# Nanobody mutations at the surface of a TyeA domain

The target is a TyeA domain-containing protein from Gammaproteobacteria, a regulator of effector delivery by the type III secretion system. The site is largely helical, with hydrophobic side chains interspersed among charged ones.

Target sequence: MAYGPSELTGAVIALLEKRWVGVAEVQALLEPLPLADVARQIHFFRELKRLYRLLPVEVFGDDEQRQNLLNACQMALDLAIEREEEQQHGLG

Starting nanobody (VHH) sequence: QWQLVESGGGLVQAGGSLRLSCTASGFTSDFIVTGWYRQTAGNEREWVAFIAVNGRIRYADSVKGRFTISRDNAKNTVYLQMNSLKPEDTAVYYCATAVIEGFSAYFYWGQGTPVTVSS

Predicted complex (target, then binder):
Amino acid sequence: MAYGPSELTGAVIALLEKRWVGVAEVQALLEPLPLADVARQIHFFRELKRLYRLLPVEVFGDDEQRQNLLNACQMALDLAIEREEEQQHGLG
Amino acid sequence: QWQLVESGGGLVQAGGSLRLSCTASGFTSDFIVTGWYRQTAGNEREWVAFIAVNGRIRYADSVKGRFTISRDNAKNTVYLQMNSLKPEDTAVYYCATAVIEGFSAYFYWGQGTPVTVSS
């Protein structure tokens, strides 16, 4: 299964409609992609965090909802960084 | 080579109407969120309205009931219909859009289209 031209964009916006978002929902944004690797995941989660930080707060409903989403993105980013470090340390 | 082009601004008497357009060049990505902002000299840009790719719409309280945002996906164009205009609506209006392309987020601003509402 692969994303069509708007499917990732739609998935990213769908998270804005949730009152609570966990790390699993953020990670799921990349599950349909056939070539996700740790470096690409790290890049995407940084970009997603930047996107959500720059959007007007009104897009999120309120600042608590925005902060919840930013926290979930940060957790996804931290986990991806840990996986990258484990791969490197496991080699050596 | 993404471009946002605003049009439709001008001079109008109070109580009048204008329709602003924001057209994106390019077919490789959809808007996540497109918004209209306005700015008077010496002030920060004020958010006016947005429309998201899933159809979610929000308005600033100051324009609610008078302005309507809409989107024509076939033309990659977002419209702002401005009715019952007041002198306080005088500003340069900008459209801005957020796009994901590949695994990167991009933000684009238009050049702005001036609106003057005379009393």

Every structure and binding outcome described here is computed rather than measured. Residues are numbered sequentially along each chain, not by an antibody scheme. Each mutant is made from and compared with the current lead, initially the starting design.

## N54S

The modelled interaction is essentially unchanged. In CDR2, Asn54 rests against target Ile13 and hydrogen-bonds to target Glu17. Serine gives up the first contact but keeps the bond, which may suffice. The starting design remains the current lead.

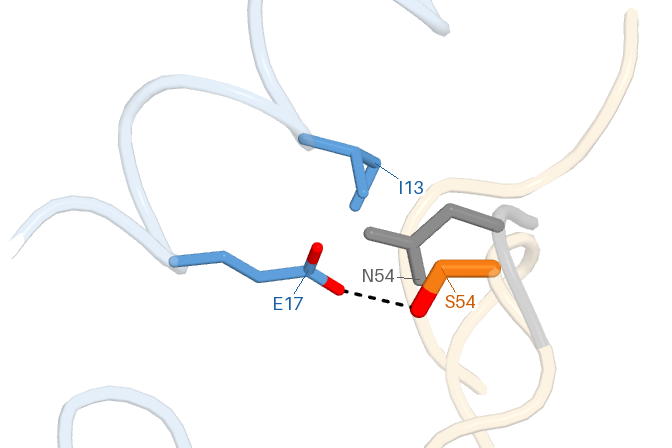
N54S beside target Ile13 and Glu17, with the old side chain gray, the new one orange and target residues blue. Here and below, any dashes link polar atoms that lie close in one sampled model; the text counts only contacts that most of the models share.

## S104A

This mutant underperforms in silico and is dropped. Ser104 in CDR3 hydrogen-bonds to target His43 and lies against target Glu47. Alanine lacks the hydroxyl, a plausible cause, although the mutant's pose is too uncertain to confirm it.

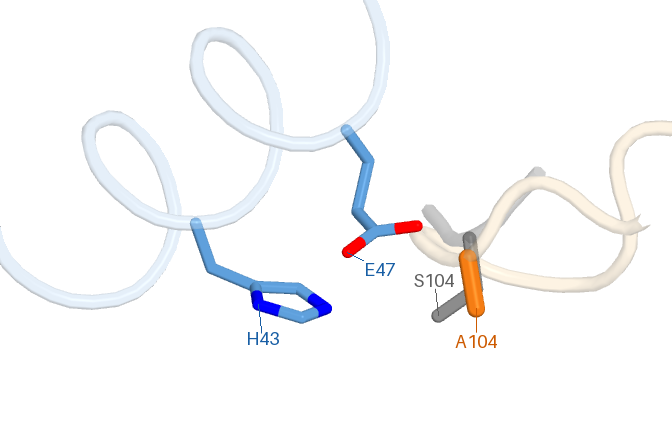
S104A with target His43 and Glu47.

## I32Y+F50S

The pair is predicted to be damaging and is not kept. In CDR1, Tyr32 retains isoleucine's contacts with target Thr9, Ile13 and Leu51 and adds a hydrogen bond to target Tyr52. In CDR2, however, Ser50 scarcely reaches the surface that Phe50 covered, target Glu58 and Val59. Some CDR3 contacts also disappear, and either mutation could be responsible.

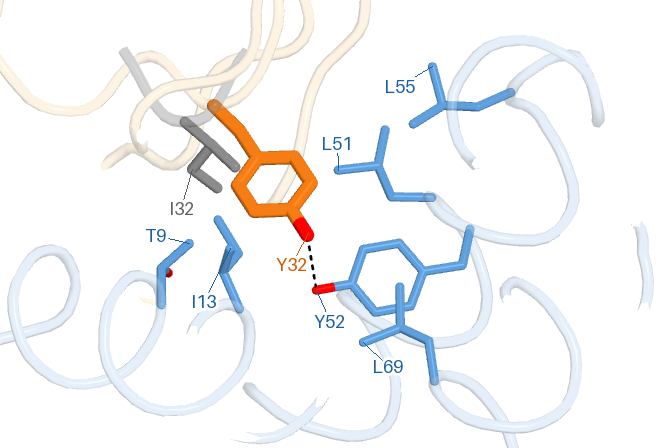
I32Y among target Thr9, Ile13, Leu51, Tyr52, Leu55 and Leu69.

## S104Q+F107W

The modelled interaction gets weaker, so the current lead stands. In CDR3, Gln104 loses serine's bond to target His43, while Trp107 leaves target Leu51 to lie over Leu54, Leu55 and Pro56. The missing bond echoes S104A, but the tryptophan may share the blame.

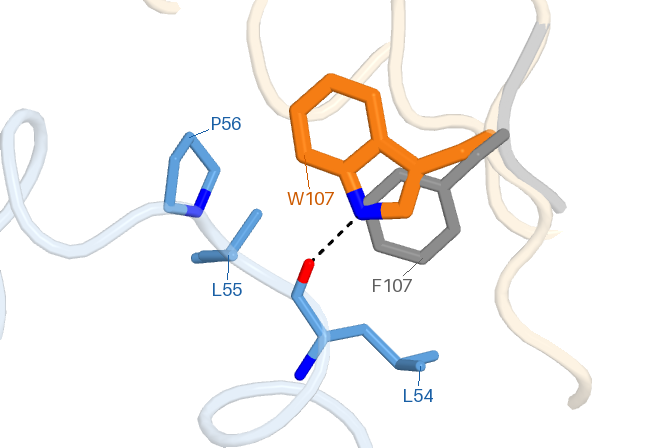
F107W near target Leu54, Leu55 and Pro56, with the old binder superimposed on the new pose.

## A52K

This mutant outperforms the start in silico and becomes the current lead. Ala52 in CDR2 only grazes target Ile13. Lysine forms a salt bridge with target Glu17, lies against target Val59 and takes over binder Arg56's hydrogen bond to the Val59 backbone. Arg56 now also pairs with Glu17. Either reach or charge could explain the gain.

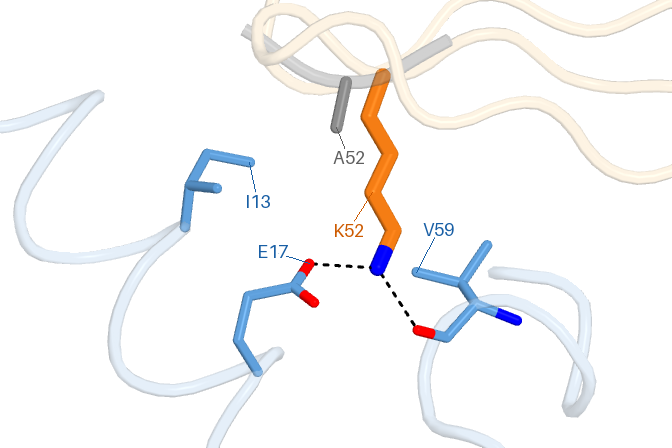
A52K with target Ile13, Glu17 and Val59.

## A105P

Proline is predicted to be tolerated, but is not adopted. The backbone of CDR3 Ala105 hydrogen-bonds to target Glu47 and Arg50. Proline, which has no amide hydrogen, instead sets its ring against target Phe44, Glu47 and Leu48. The new packing appears to offset the lost bonds.

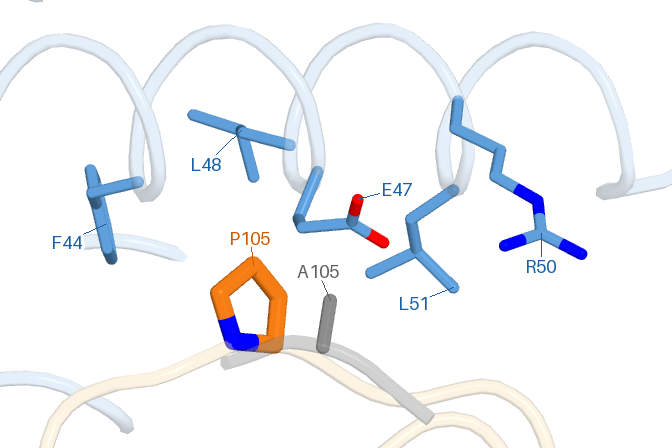
A105P among target Phe44, Glu47, Leu48, Arg50 and Leu51.

## R56H+F103G

This combination is inferior by the score and is discarded. Phe103 in CDR3 nestles among target Leu8, Leu30, Leu33, Arg40 and Phe44, a mostly hydrophobic pocket that glycine cannot fill. In CDR2, His56 loses arginine's salt bridge to target Glu17. The costs of these losses cannot be separated.

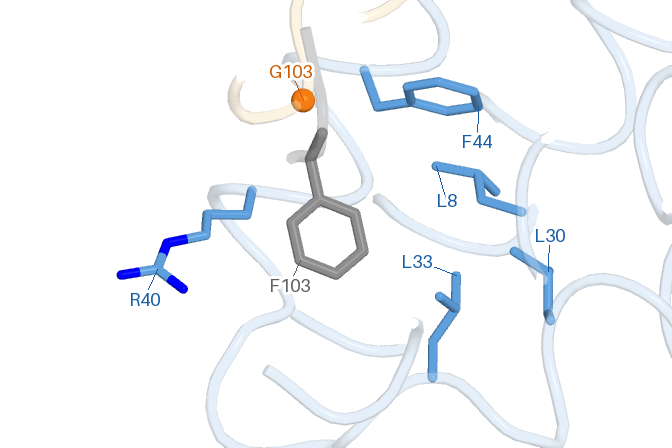
F103G with target Leu8, Leu30, Leu33, Arg40 and Phe44.

## N54S in the A52K background

Once more the prediction hardly moves, and the current lead is retained. This time Ser54 loses both the contact with target Ile13 and the bond to target Glu17. That bond seems dispensable here, perhaps because binder Lys52 and Arg56 already engage the carboxylate.

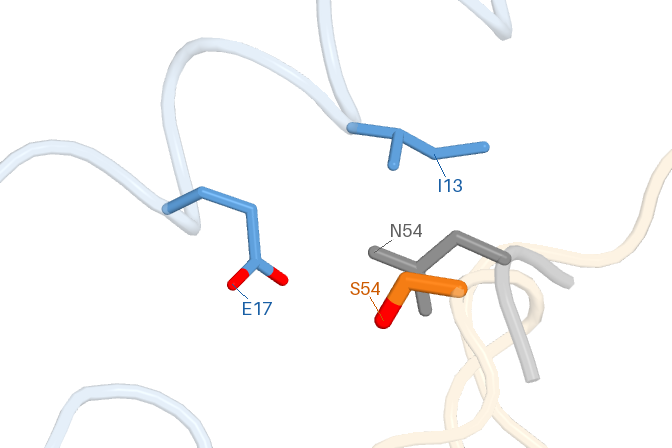
N54S beside target Ile13 and Glu17.

## A98W

Tryptophan weakens the modelled interaction and is rejected. Ala98 in CDR3 touches target Leu51, whereas the indole also spreads over target Leu54, Leu55 and Pro56. Binder Phe107 meanwhile loses its hold on Leu54 and Leu55, suggesting that the new ring displaces a neighbor from a surface already covered.

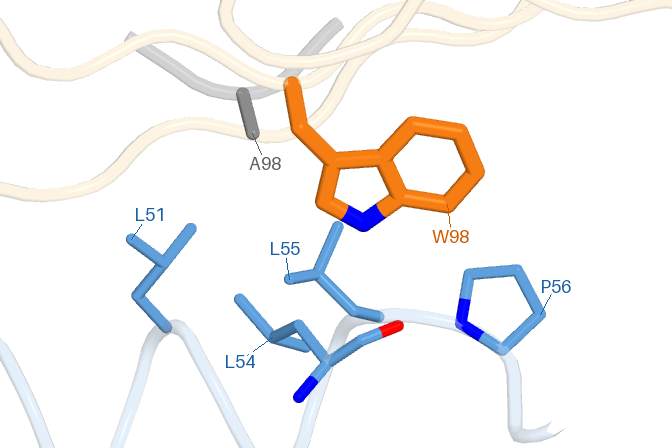
A98W against target Leu51, Leu54, Leu55 and Pro56.

## V53G

The modelled interaction gets much stronger, making this mutant the current lead. In CDR2, glycine surrenders most of valine's contact with target Ile13. Elsewhere, binder Ile32 gains target Thr9 and Val12, and binder Ile100 gains target Phe44. Removing a branched side chain may relieve crowding or free the loop's backbone, though contacts alone do not explain so large an effect.

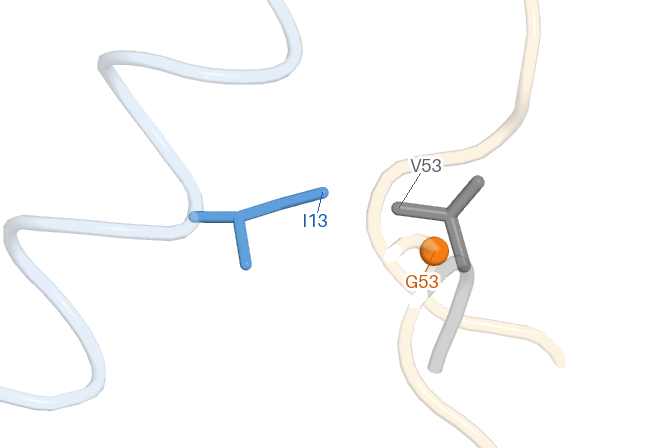
V53G beside target Ile13.

## D30N+F50Y

These mutations are neutral in silico and are not carried forward. Asp30 in CDR1 only brushes target Thr9, while asparagine meets target Ser6. Tyr50 keeps phenylalanine's contact with target Val59 but not with Glu58. Either aromatic ring seems acceptable there, at least in this pairing.

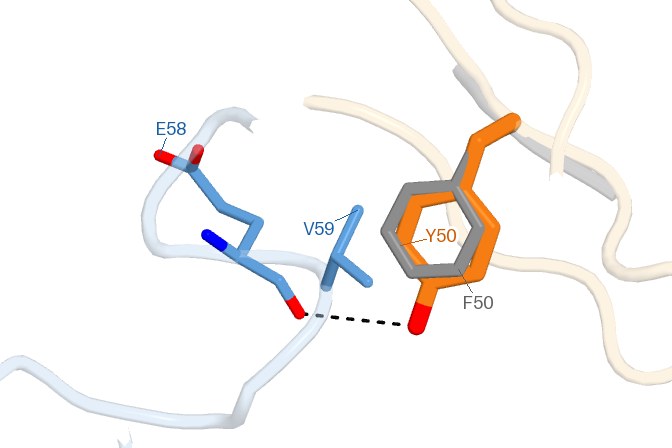
F50Y with target Glu58 and Val59.

## K52F

The mutant is about level with the current lead by the score, and lysine stays. Phe52 loses the salt bridge to target Glu17 and the backbone bond to target Val59, yet still leans on that valine. The advantage over alanine may therefore owe more to reaching Val59 than to positive charge.

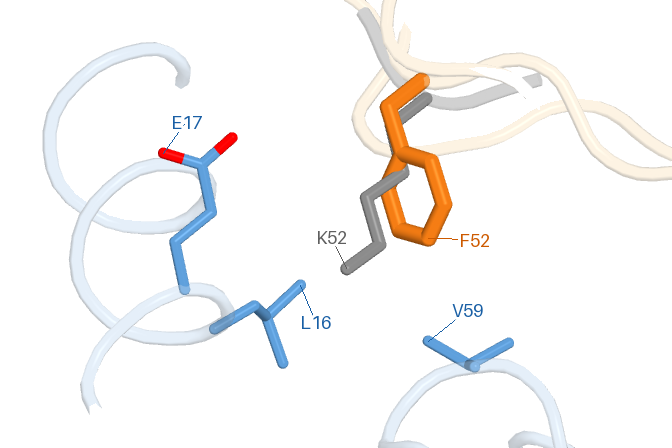
K52F near target Leu16, Glu17 and Val59.

## N54S+A105P

Together these are predicted to be advantageous, and both enter the current lead. Ser54 releases target Ile13 but bonds to target Glu17, and Pro105 again trades backbone hydrogen bonds for contact with target Phe44 and Leu48. Binder Lys52 gains a bond to the backbone of target Leu16, while binder Phe103 reaches target Gly4 and Pro5. Each mutation was neutral alone before V53G, so the benefit may depend on their pairing, on binder Gly53, or on both.

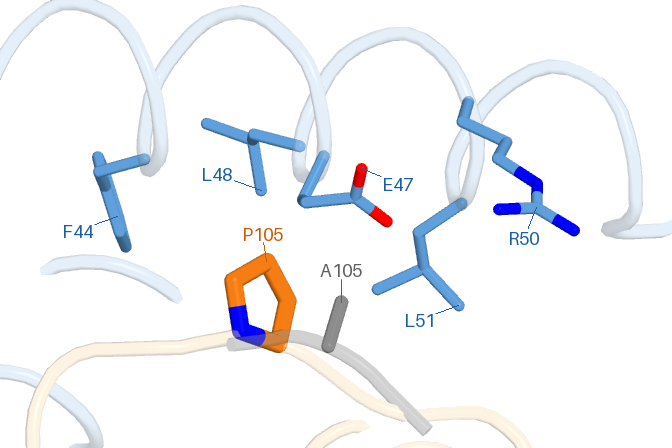
A105P with target Phe44, Glu47, Leu48, Arg50 and Leu51.

## G102D

Aspartate makes no appreciable difference in silico and is left out. Gly102 in CDR3 merely skims target Pro5, and Asp102 finds no consistent partner. The added charge probably faces solvent.

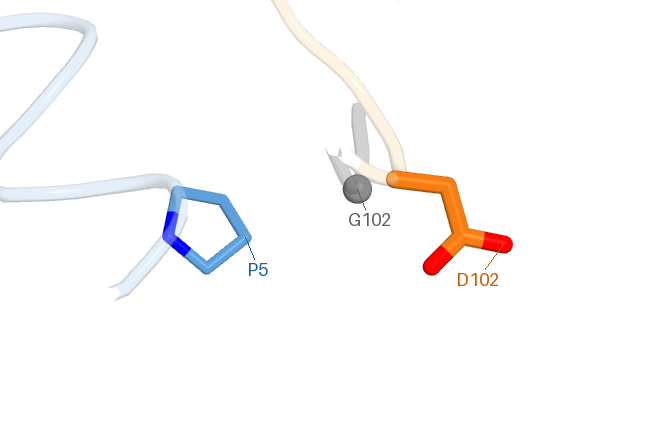
G102D near target Pro5.

## D30H+S54R

This mutant underperforms in silico and is set aside. His30 gains contact with target Pro5, Ser6 and Thr9. Arg54, despite its complementary charge, loses serine's bond to target Glu17 and lies on target Ile13. Another cation beside binder Lys52 and Arg56 may be unfavorable, but the histidine cannot be ruled out.

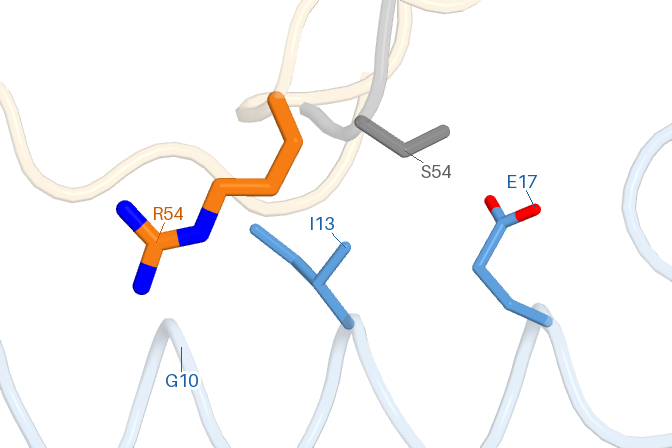
S54R with target Gly10, Ile13 and Glu17.

## D30N+I32L

This CDR1 pair is predicted to be tolerated, leaving the current lead in place. Asn30 makes fuller contact with target Ile13, and Leu32 meets target Val12 just as isoleucine does. The two aliphatic isomers appear to serve the same purpose.

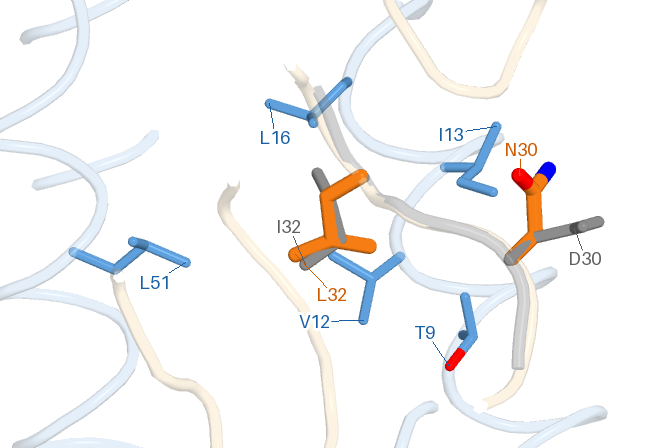
I32L and D30N among target Thr9, Val12, Ile13, Leu16 and Leu51.

## I100F

The modelled interaction gets much weaker, and isoleucine is retained. Ile100 in CDR3 sits against target Leu8 and Thr9, and phenylalanine adds target Val12 and Phe44. However, binder Phe103 loses target Pro5 and Arg40. The larger ring may disturb the seating of the loop even as it makes more contacts of its own.

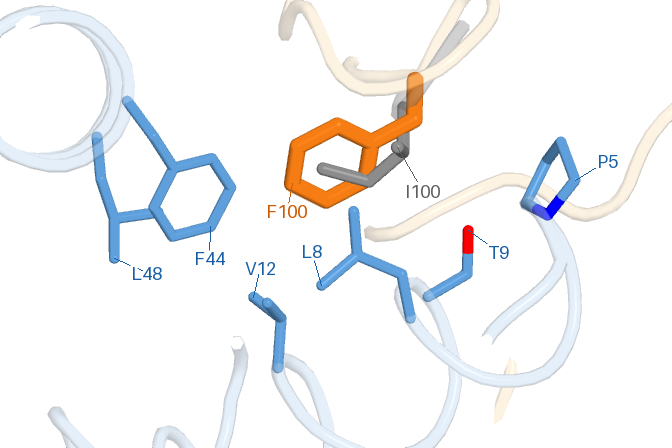
I100F among target Pro5, Leu8, Thr9, Val12, Phe44 and Leu48.

## A52K+V53G+N54S+A105P

The best design overall carries these mutations. It is far superior to the start by the score, and its interface is predicted with confidence.

Final sequence: QWQLVESGGGLVQAGGSLRLSCTASGFTSDFIVTGWYRQTAGNEREWVAFIKGSGRIRYADSVKGRFTISRDNAKNTVYLQMNSLKPEDTAVYYCATAVIEGFSPYFYWGQGTPVTVSS

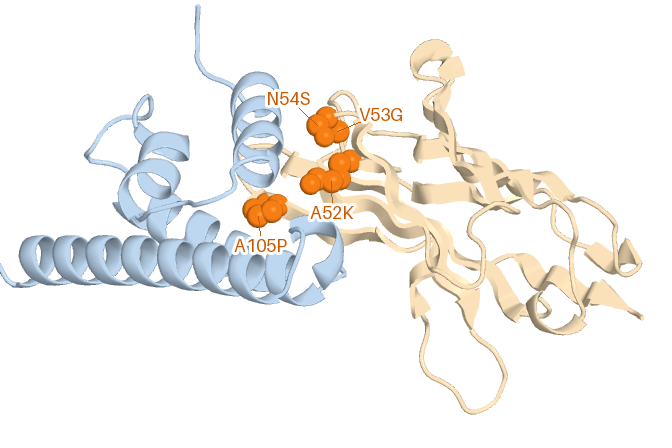
The final complex, with the target pale blue, the binder pale orange and side chains that differ from the start as orange spheres.

## What the target wants from a binder

The predictions favor a closely fitted, mostly hydrophobic CDR3. Aliphatic Ile100 covers target Leu8 and Thr9, aromatic Phe103 lies among target Leu8, Leu33 and Arg40, and the Ser104 hydroxyl bonds to target His43. A small Ala98 appears to leave room for Phe107 on target Leu51, Leu54 and Leu55. Pro105, against target Phe44 and Leu48, is favored when the binder also has Gly53 and Ser54.

In CDR2, they favor an aromatic residue at 50, a side chain at 52 long enough to reach target Val59, and especially glycine at 53. Small, polar Ser54 joins Lys52 and Arg56 around target Glu17. Outside this loop, binder Ile32 supplies aliphatic contact with target Val12, and framework Trp47 meets target Pro56 and Glu58.

The predictions disfavor bulky aromatics at binder positions 98 and 100 and loss of the hydroxyl at 104. Less certainly, since the evidence comes from paired mutations, they also argue against removing the rings at 50 and 103 or placing arginine at 54.